The starting design is an antibody Fv whose heavy and light chains lie against a mostly helical face of the acetolactate synthase small subunit from a Planctomycetota bacterium. Every structure and binding outcome described here comes from computation rather than measurement.

Target: MAKIVPVVKVQDFIGQDVVARDLMLISVTCPPEKRPEMMALIEMFNGKVVDIAQKIVMVEIAGPESKIEAFIDACRPYGIKSMVRTGTVAMARQTRTKTEE

Starting design: VH: EVQLQESGPSLVKPSQTLSLTCSVTGDSVALFALSWIRKFPGNKLEYMGYISRRGSSQYHPSLKSRISITRDTSKNQHYLQLSSVTTEDTATYYCANLSGGYWGEGTLVTVSA VL: DIVLTQSPATLSVTPGDSVSLSCRASQSVKKFLHWYQQKSHESPRLLIKYASILASGIPSRFSGSGSGTDFTLSINSVETEDFGMYFCQQVLSDPYTFGGGTKLEIK

Predicted starting complex, target first:
């Protein structure tokens, strides 16, 4: 029988060692001649193409803030049409010794 | 065209706080994730940390206890503060965008008594 | 920390030669590796991003290859303005780290 699990209390993680993730949708100018390079970039960042038009690619990408920021910067030479991001979700890192692995 | 320029004192005494400014022209600082990098004598480069477009900062673990990276979007400026400096902090300090496509000219900071 | 080892430390060549510079990582960085050039008294200049993508404004005589732990920067027909320091940087894992550099100098 499944037990009802109480809601985990939200904590302030300022100054703690945490795992943090963000999700972004970004629309980037991408004419056909630049598509192979853009697709390689998306693949490197483990992004997903979620919409495509004649000169625009929309990409879903998730990860830590540094990954999101790096992808935004990588897209800048192509031209960013729009982007939206969630808020960051965070959880304290498991602070175990290697002997527990 | 985006241009970055570092400014601040070139000489700092041990135990004091090193404070530098990076001024951004040609784009709003709120549209930039910006990092600080330093080059030691002997050509060793060290990535110090960055501040995101949303104003959240991330630091190299070895500097975490004494570094602060902040910004003022109304002035298009970013700031580096490094407290409790020693002679080992003597380096040329650069600001750069996160991707490394734009760099400031760099400023040499010497820490000596 | 991911250690990047660049070799050779110094490479002496004549203009017109073609050269390859090596960067080896202590663990896989996939394709998250950048190459920079830095001349005396100048800031670093991005040459290659993400192992193989030529940065804006960089001549096509520069190219990058590799993935994982072994990376190569190639310069086809070195020109006099190419002499200086070359650094690799990994951007996969915090803290980001740089290699020790290769000096490209005139023979």
């Amino acid at each position: 029988m499944a037990k009802i699990v109480p809601v985990v209390k939200v904590q302030d993680f300022i100054g703690q060692d945490v795992v943090a993730r963000d999700l972004m949708l970004i629309s980037v100018t991408c004419p056909p001649e630049k598509r192979p390079e853009m697709m390689a970039l998306i693949e490197m960042f483990n992004g997903k193409v979620v919409d495509i038009a004649q000169k625009i690619v929309m990409v879903e990408i998730a990860g830590p803030e540094s990954k999101i920021e790096a992808f935004i910067d990588a897209c800048r030479p192509y031209g960013i049409k729009s982007m939206v991001r969630t808020g960051t979700v965070a959880m304290a890192r498991q602070t175990r010794t290697k002997t527990e692995e | 065209e985006v241009q970055l320029q570092e400014s601040g004192p070139s000489l700092v005494k041990p135990s004091q706080t090193l404070s530098l400014t990076c001024s951004v022209t040609g784009d709003s600082v709120a549209l930039f994730a910006l990092s600080w990098i330093r080059k030691f004598p002997g050509n060793k480069l060290e990535y110090m940390g960055y501040i995101s477009r949303r104003g959240s900062s991330q630091y190299h673990p070895s500097l975490k206890s004494r570094i602060s990276i902040t910004r003022d979007t109304s002035k298009n400026q970013h700031y580096l503060q490094l407290s409790s400096v020693t002679t080992e902090d003597t380096a040329t300090y650069y600001c750069a965008n996160l991707s490394g496509g734009y760099w400031g000219e760099g400023t040499l900071v010497t820490v000596s008594a | 920390d991911i250690v990047l080892t660049q070799s050779p430390a110094t490479l002496s060549v004549t203009p017109g030669d073609s050269v390859s510079l090596s960067c080896r990582a202590s663990q896989s960085v996939k394709k998250f590796l950048h190459w920079y050039q830095q001349k005396s008294h100048e800031s670093p200049r991005l040459l290659i991003k993400y192992a193989s993508i030529l940065a804006s404004g960089i001549p096509s005589r520069f190219s990058g290859s590799g993935s994982g732990t072994d990376f190569t920067l190639s310069i086809n027909s070195v020109e006099t303005e190419d002499f200086g320091m070359y650094f690799c940087q990994q951007v996969l894992s915090d803290p980001y780290t740089f290699g020790g550099g290769t000096k490209l100098e005139i023979k």

Numbering is sequential along each chain. Antibody residues are marked heavy or light, and all others belong to the target. The heavy loops meet an acidic helix bearing Glu65, Glu69 and Asp73, with Arg76 at its far end and the strand residues Asp22 and Arg85 alongside. The light loops cover a greasy helical patch of Leu41, Met44 and Phe45. Each design edits the best one so far, called the template, and is compared with it.

What happens with heavy p.Arg54Leu in CDR-H2 and heavy p.Ser99Val in CDR-H3? The result is a predicted loss. Heavy Arg54 forms salt bridges with Asp22 and Glu65, packs against Arg85 and hydrogen-bonds to Thr88, whereas leucine only grazes the surface. Valine at heavy 99 touches Asp73 and Ala74 but lacks the backbone hydrogen bond to Asp73. Giving up polar contacts on so charged a surface is the likely cost.

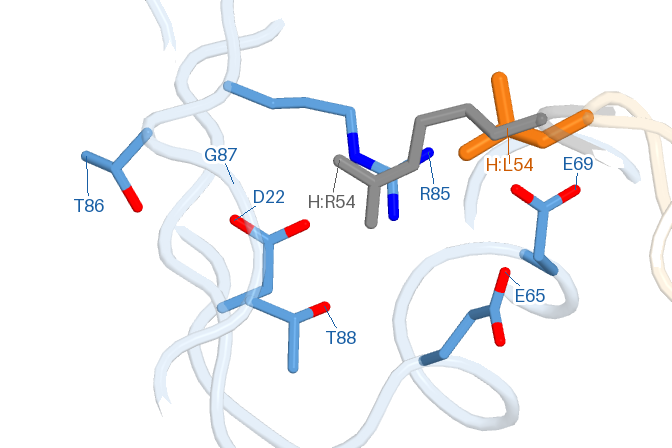
Heavy p.Arg54Leu near Asp22, Glu65 and Arg85, with the old side chain gray, the new one orange and target residues blue. Dashes in these pictures mark polar contacts in a single prediction; the description keeps to bonds found in a majority of the models.

How do heavy p.Arg53Pro in CDR-H2 and light p.Asp94Tyr in CDR-L3 fare? They are predicted to weaken binding greatly, and no reliable pose emerges. Heavy Arg53 pairs with Glu69 and Asp73 and also holds Glu69 through its backbone. Proline has neither the charge nor a backbone NH, which may explain the loss. Light Asp94 only brushes Ser66, though a bulky replacement could contribute.

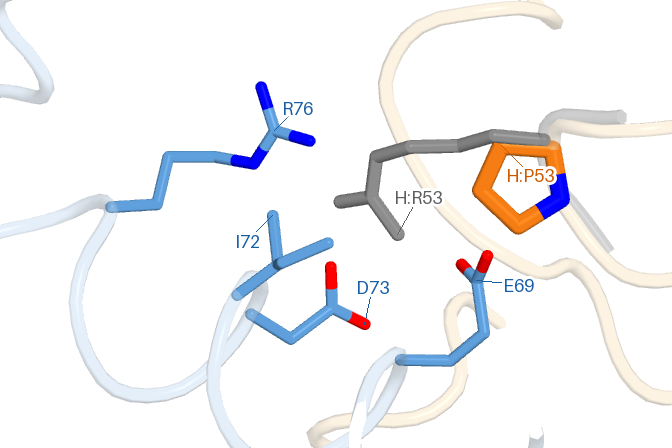
Heavy p.Arg53Pro laid onto the template's pose, near Glu69, Asp73 and Arg76.

What about heavy p.Leu31Met in CDR-H1 with light p.Phe32Leu in CDR-L1? Binding is predicted to weaken. Heavy 31 loses its backbone hydrogen bond to Arg76. The light-chain leucine still reaches Met44 and Phe45, but heavy Leu98 comes away from Glu69 and Ala70, suggesting a wider shift in the fit.

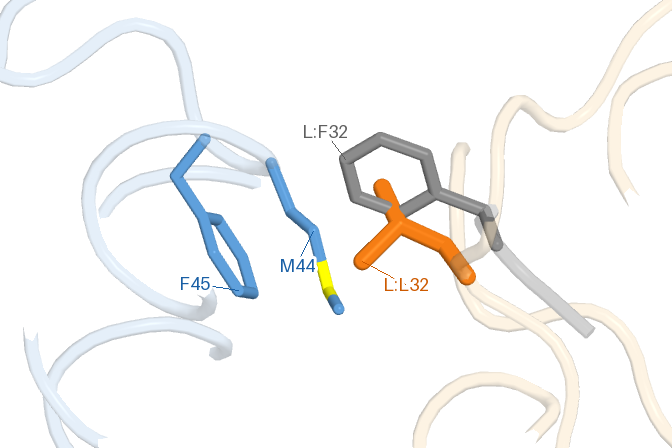
Light p.Phe32Leu beside Met44 and Phe45.

Where do heavy p.Arg54His and light p.Phe32Trp lead? They bring a large predicted loss, leaving the placement uncertain. Histidine is short and mostly neutral, a poor substitute for arginine's bridges to Asp22 and Glu65. Tryptophan may also crowd Met44 and Phe45.

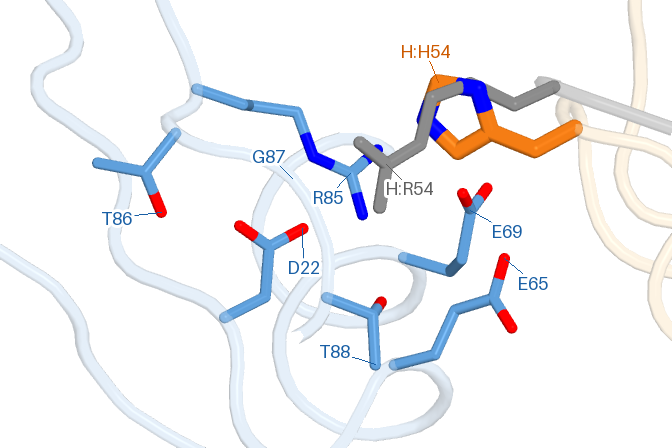
Heavy p.Arg54His near Asp22, Glu65 and Arg85.

What follows from heavy p.Leu31Val and light p.Tyr50Phe in CDR-L2? Predicted binding is about unchanged, so the template stays. Valine preserves the backbone bond to Arg76. Phenylalanine keeps the packing against Leu41, Met44 and Phe45 and adds Ala74, so the ring seems to matter more than its hydroxyl.

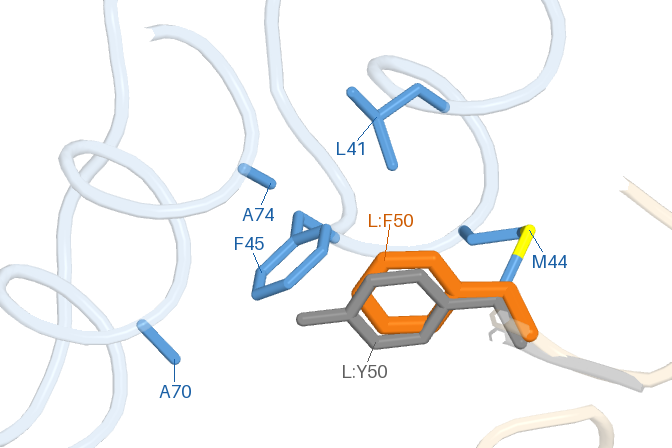
Light p.Tyr50Phe among Leu41, Met44, Phe45 and Ala74.

How does the template respond to heavy p.Ser52Gln in CDR-H2 and heavy p.Leu98Ala in CDR-H3? The predicted loss is large, with no dependable pose. Heavy Ser52 sits against Glu65 and Glu69, hydrogen-bonding to the former, and glutamine may not fit there. Alanine removes most of the side chain that rests on Glu69 and Ala70.

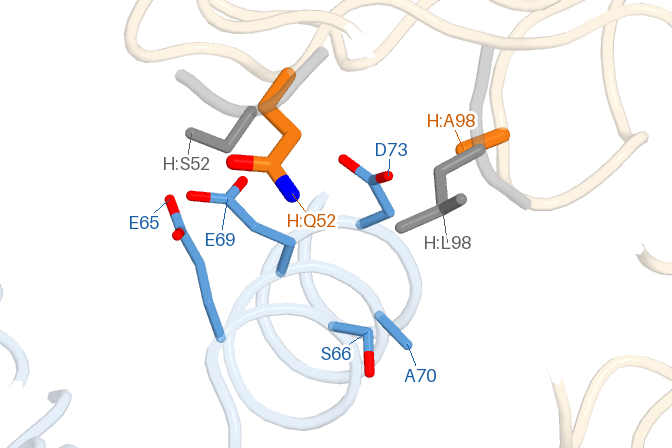
Heavy p.Ser52Gln and p.Leu98Ala along Glu65, Glu69, Ala70 and Asp73.

What comes of heavy p.Arg54Gln with light p.Phe32Tyr? Binding is predicted to weaken sharply, and the pose is unresolved. Glutamine can form hydrogen bonds but cannot replace the salt bridges to Asp22 and Glu65. Tyrosine brings a polar hydroxyl toward Met44 and Phe45, another possible cost.

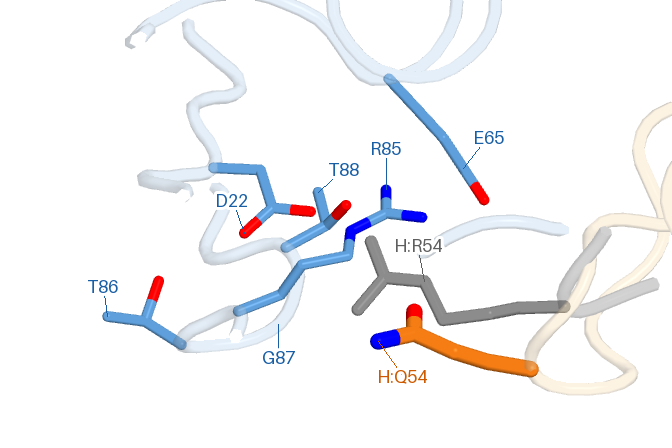
Heavy p.Arg54Gln near Asp22, Glu65 and Thr88.

And heavy p.Tyr50Arg in CDR-H2 with light p.Lys31Ile in CDR-L1? This pair gives a large predicted loss and no trustworthy placement. Heavy Tyr50 rests on Ser66 and hydrogen-bonds to its backbone, while light Lys31 lies against Met44. Arginine might seem suited to an acidic helix, but charge perhaps cannot replace the ring's fit.

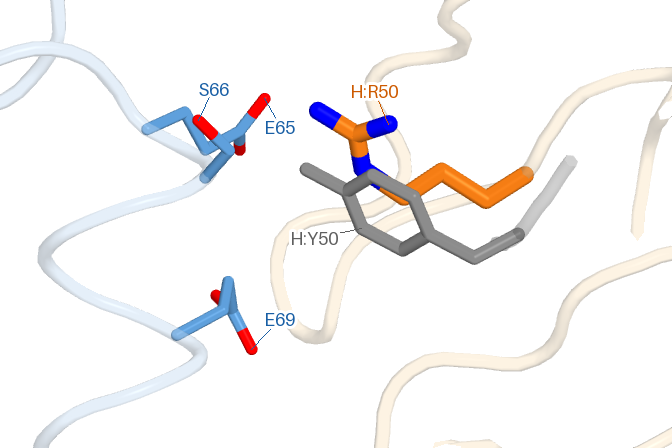
Heavy p.Tyr50Arg near Glu65, Ser66 and Glu69.

What is the effect of heavy p.Tyr50Gly and heavy p.Arg54Lys? They are predicted to weaken binding severely. Glycine makes no lasting contact. Lysine touches Glu65 and remains near the like-charged Arg85, but forms neither salt bridge, so positive charge alone seems insufficient in this design. Heavy Asp27 and heavy Leu31 also lose hold of Arg76.

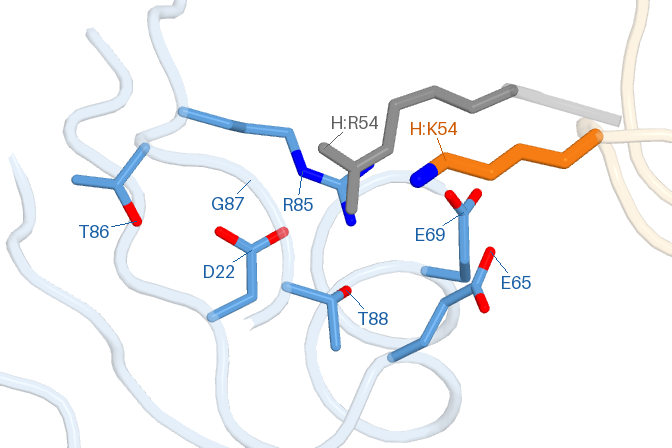
Heavy p.Arg54Lys near Asp22, Glu65 and Arg85.

How do heavy p.Arg53Thr and light p.Ile53Met in CDR-L2 compare? They yield a predicted gain, and this design becomes the template. Threonine gives up the salt bridges to Glu69 and Asp73, but keeps the backbone bond to Glu69 and adds hydrogen bonds to Glu69 and Arg85. It also removes a positive charge near Arg76, plausibly easing repulsion. The methionine touches Glu37 but leaves Leu41. Elsewhere, heavy Tyr50 bonds to Glu65 and heavy Asn97 to Asp73, while heavy Asp27 loses its bridge to Arg76. Neither edit can be credited alone.

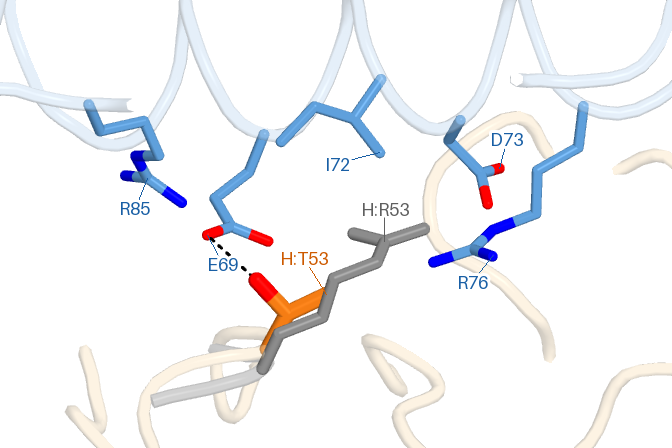
Heavy p.Arg53Thr among Glu69, Asp73, Arg76 and Arg85.

What do heavy p.Ser99Ile and light p.Phe32Tyr do? The outcome is a large predicted loss, without a convincing pose. Heavy Ser99 now bonds to Asp73 through both backbone and side chain, and isoleucine swaps its hydroxyl for greasy bulk beside that carboxylate. The tyrosine, facing Met44 and Phe45 in place of phenylalanine, may share responsibility.

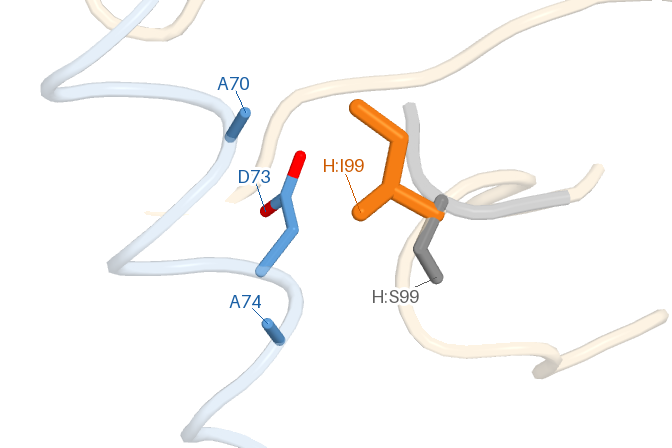
Heavy p.Ser99Ile near Ala70, Asp73 and Ala74.

What results from heavy p.Tyr50Glu and light p.Tyr96Asn in CDR-L3? Predicted binding weakens. Heavy 50 loses Glu65 and Ser66, and light 96 loses its faint touch on Ser66 and Ala70. Heavy Leu98 and heavy Ser99 shed contacts too. Glutamate may be repelled by Glu65, and removing two rings could leave CDR-H3 less supported.

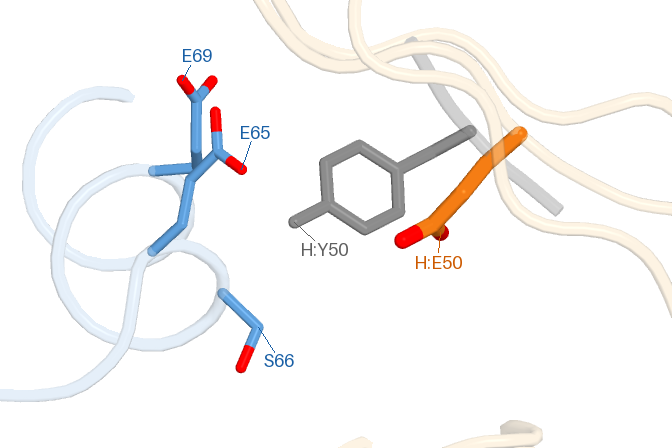
Heavy p.Tyr50Glu near Glu65, Ser66 and Glu69.

How about heavy p.Tyr50Thr with light p.Phe32Leu? A predicted loss follows. Threonine has a hydroxyl but is apparently too short to reach Glu65 or Ser66, and the leucine holds Phe45 but not Met44. Heavy Leu98 again leaves Glu69 and Ala70, and heavy Ser99 loses its backbone bond to Asp73.

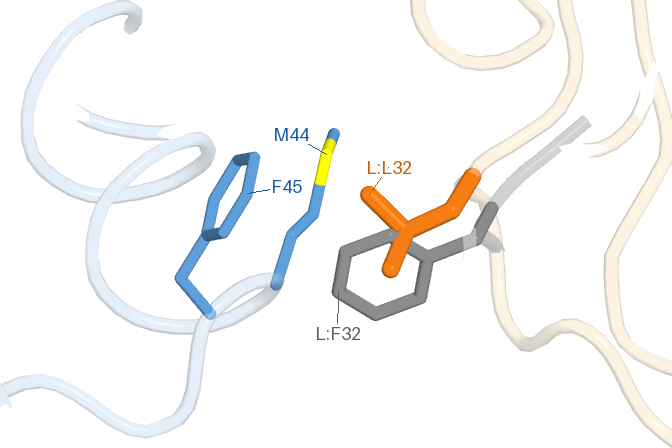
Light p.Phe32Leu next to Met44 and Phe45.

What happens with heavy p.Phe32Tyr in CDR-H1 and light p.Asp94Leu? They are predicted to strengthen binding, and both are carried into a new template. Two glancing contacts become firm packing, heavy Tyr32 against Arg76 and light Leu94 against Ser66. Aromatic rings pair well with arginine, and dropping a negative charge near the acidic helix may also help, though the two effects cannot be separated.

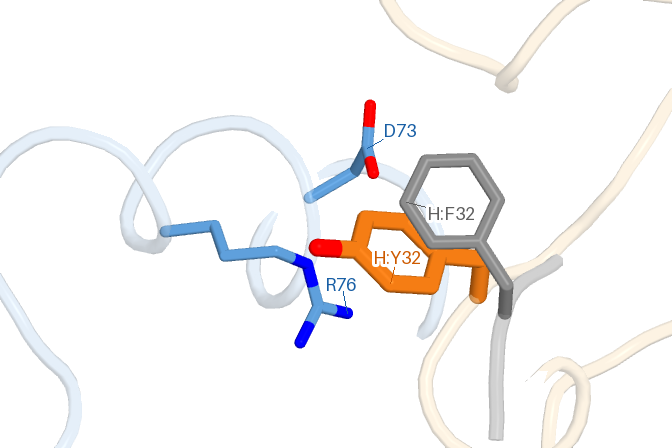
Heavy p.Phe32Tyr near Asp73 and Arg76.

What do heavy p.Ser52Ala and heavy p.Leu98Ile bring? They produce a large predicted loss. Alanine still lies against Glu65 and Glu69 but cannot hydrogen-bond to Glu65. Isoleucine keeps Glu69 and Asp73 and loses Ala70. These changes suggest a demanding fit, though they do not fully explain the size of the drop.

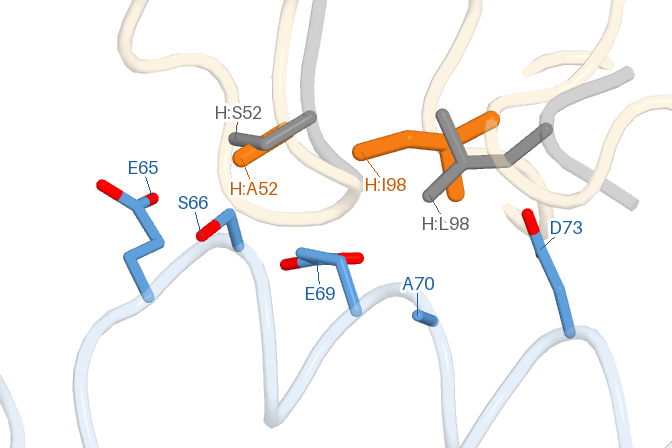
Heavy p.Ser52Ala and p.Leu98Ile along Glu65, Glu69, Ala70 and Asp73.

The best design overall carries heavy p.Phe32Tyr and p.Arg53Thr with light p.Ile53Met and p.Asp94Leu. It shows a large predicted gain over the start, with moderate confidence in the modelled interface. Here heavy Arg54 bridges only to Asp22, and light Met53 touches both Glu37 and Leu41.

Final design: VH: EVQLQESGPSLVKPSQTLSLTCSVTGDSVALYALSWIRKFPGNKLEYMGYISTRGSSQYHPSLKSRISITRDTSKNQHYLQLSSVTTEDTATYYCANLSGGYWGEGTLVTVSA VL: DIVLTQSPATLSVTPGDSVSLSCRASQSVKKFLHWYQQKSHESPRLLIKYASMLASGIPSRFSGSGSGTDFTLSINSVETEDFGMYFCQQVLSLPYTFGGGTKLEIK

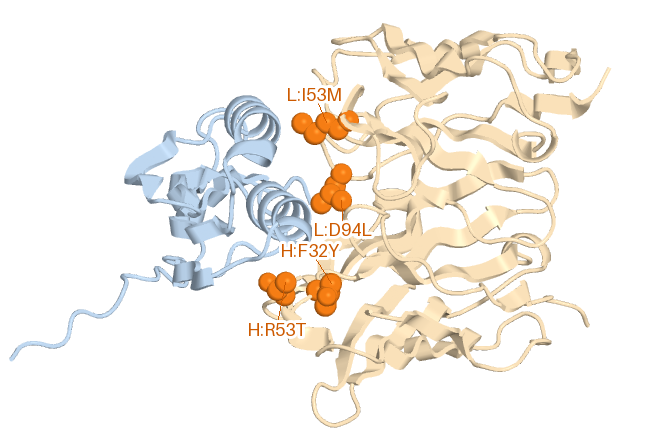
The final complex, with the target pale blue, the antibody pale orange and side chains that differ from the start as orange spheres.

Because the edits come in pairs, preferences at single positions remain inferences. Along the acidic helix, the predictions favor small hydrogen-bonding side chains: heavy Ser52 and Ser56 for Glu65, heavy Thr53 for Glu69 and nearby Arg85, and heavy Asn97 and Ser99 for Asp73. They favor keeping heavy Arg54 for Asp22, heavy Tyr50 over Glu65 and Ser66, and heavy Leu98 against Glu69 and Ala70, since every design replacing one of these is a predicted loss.

On the greasy patch, they favor phenylalanine at light 32 and either tyrosine or phenylalanine at light 50. At the edges, they favor heavy Tyr32 beside Arg76 together with light Leu94 beside Ser66. They disfavor proline at heavy 53, greasy branches at heavy 99, and trading a well-fitted ring or hydroxyl for charge or bulk.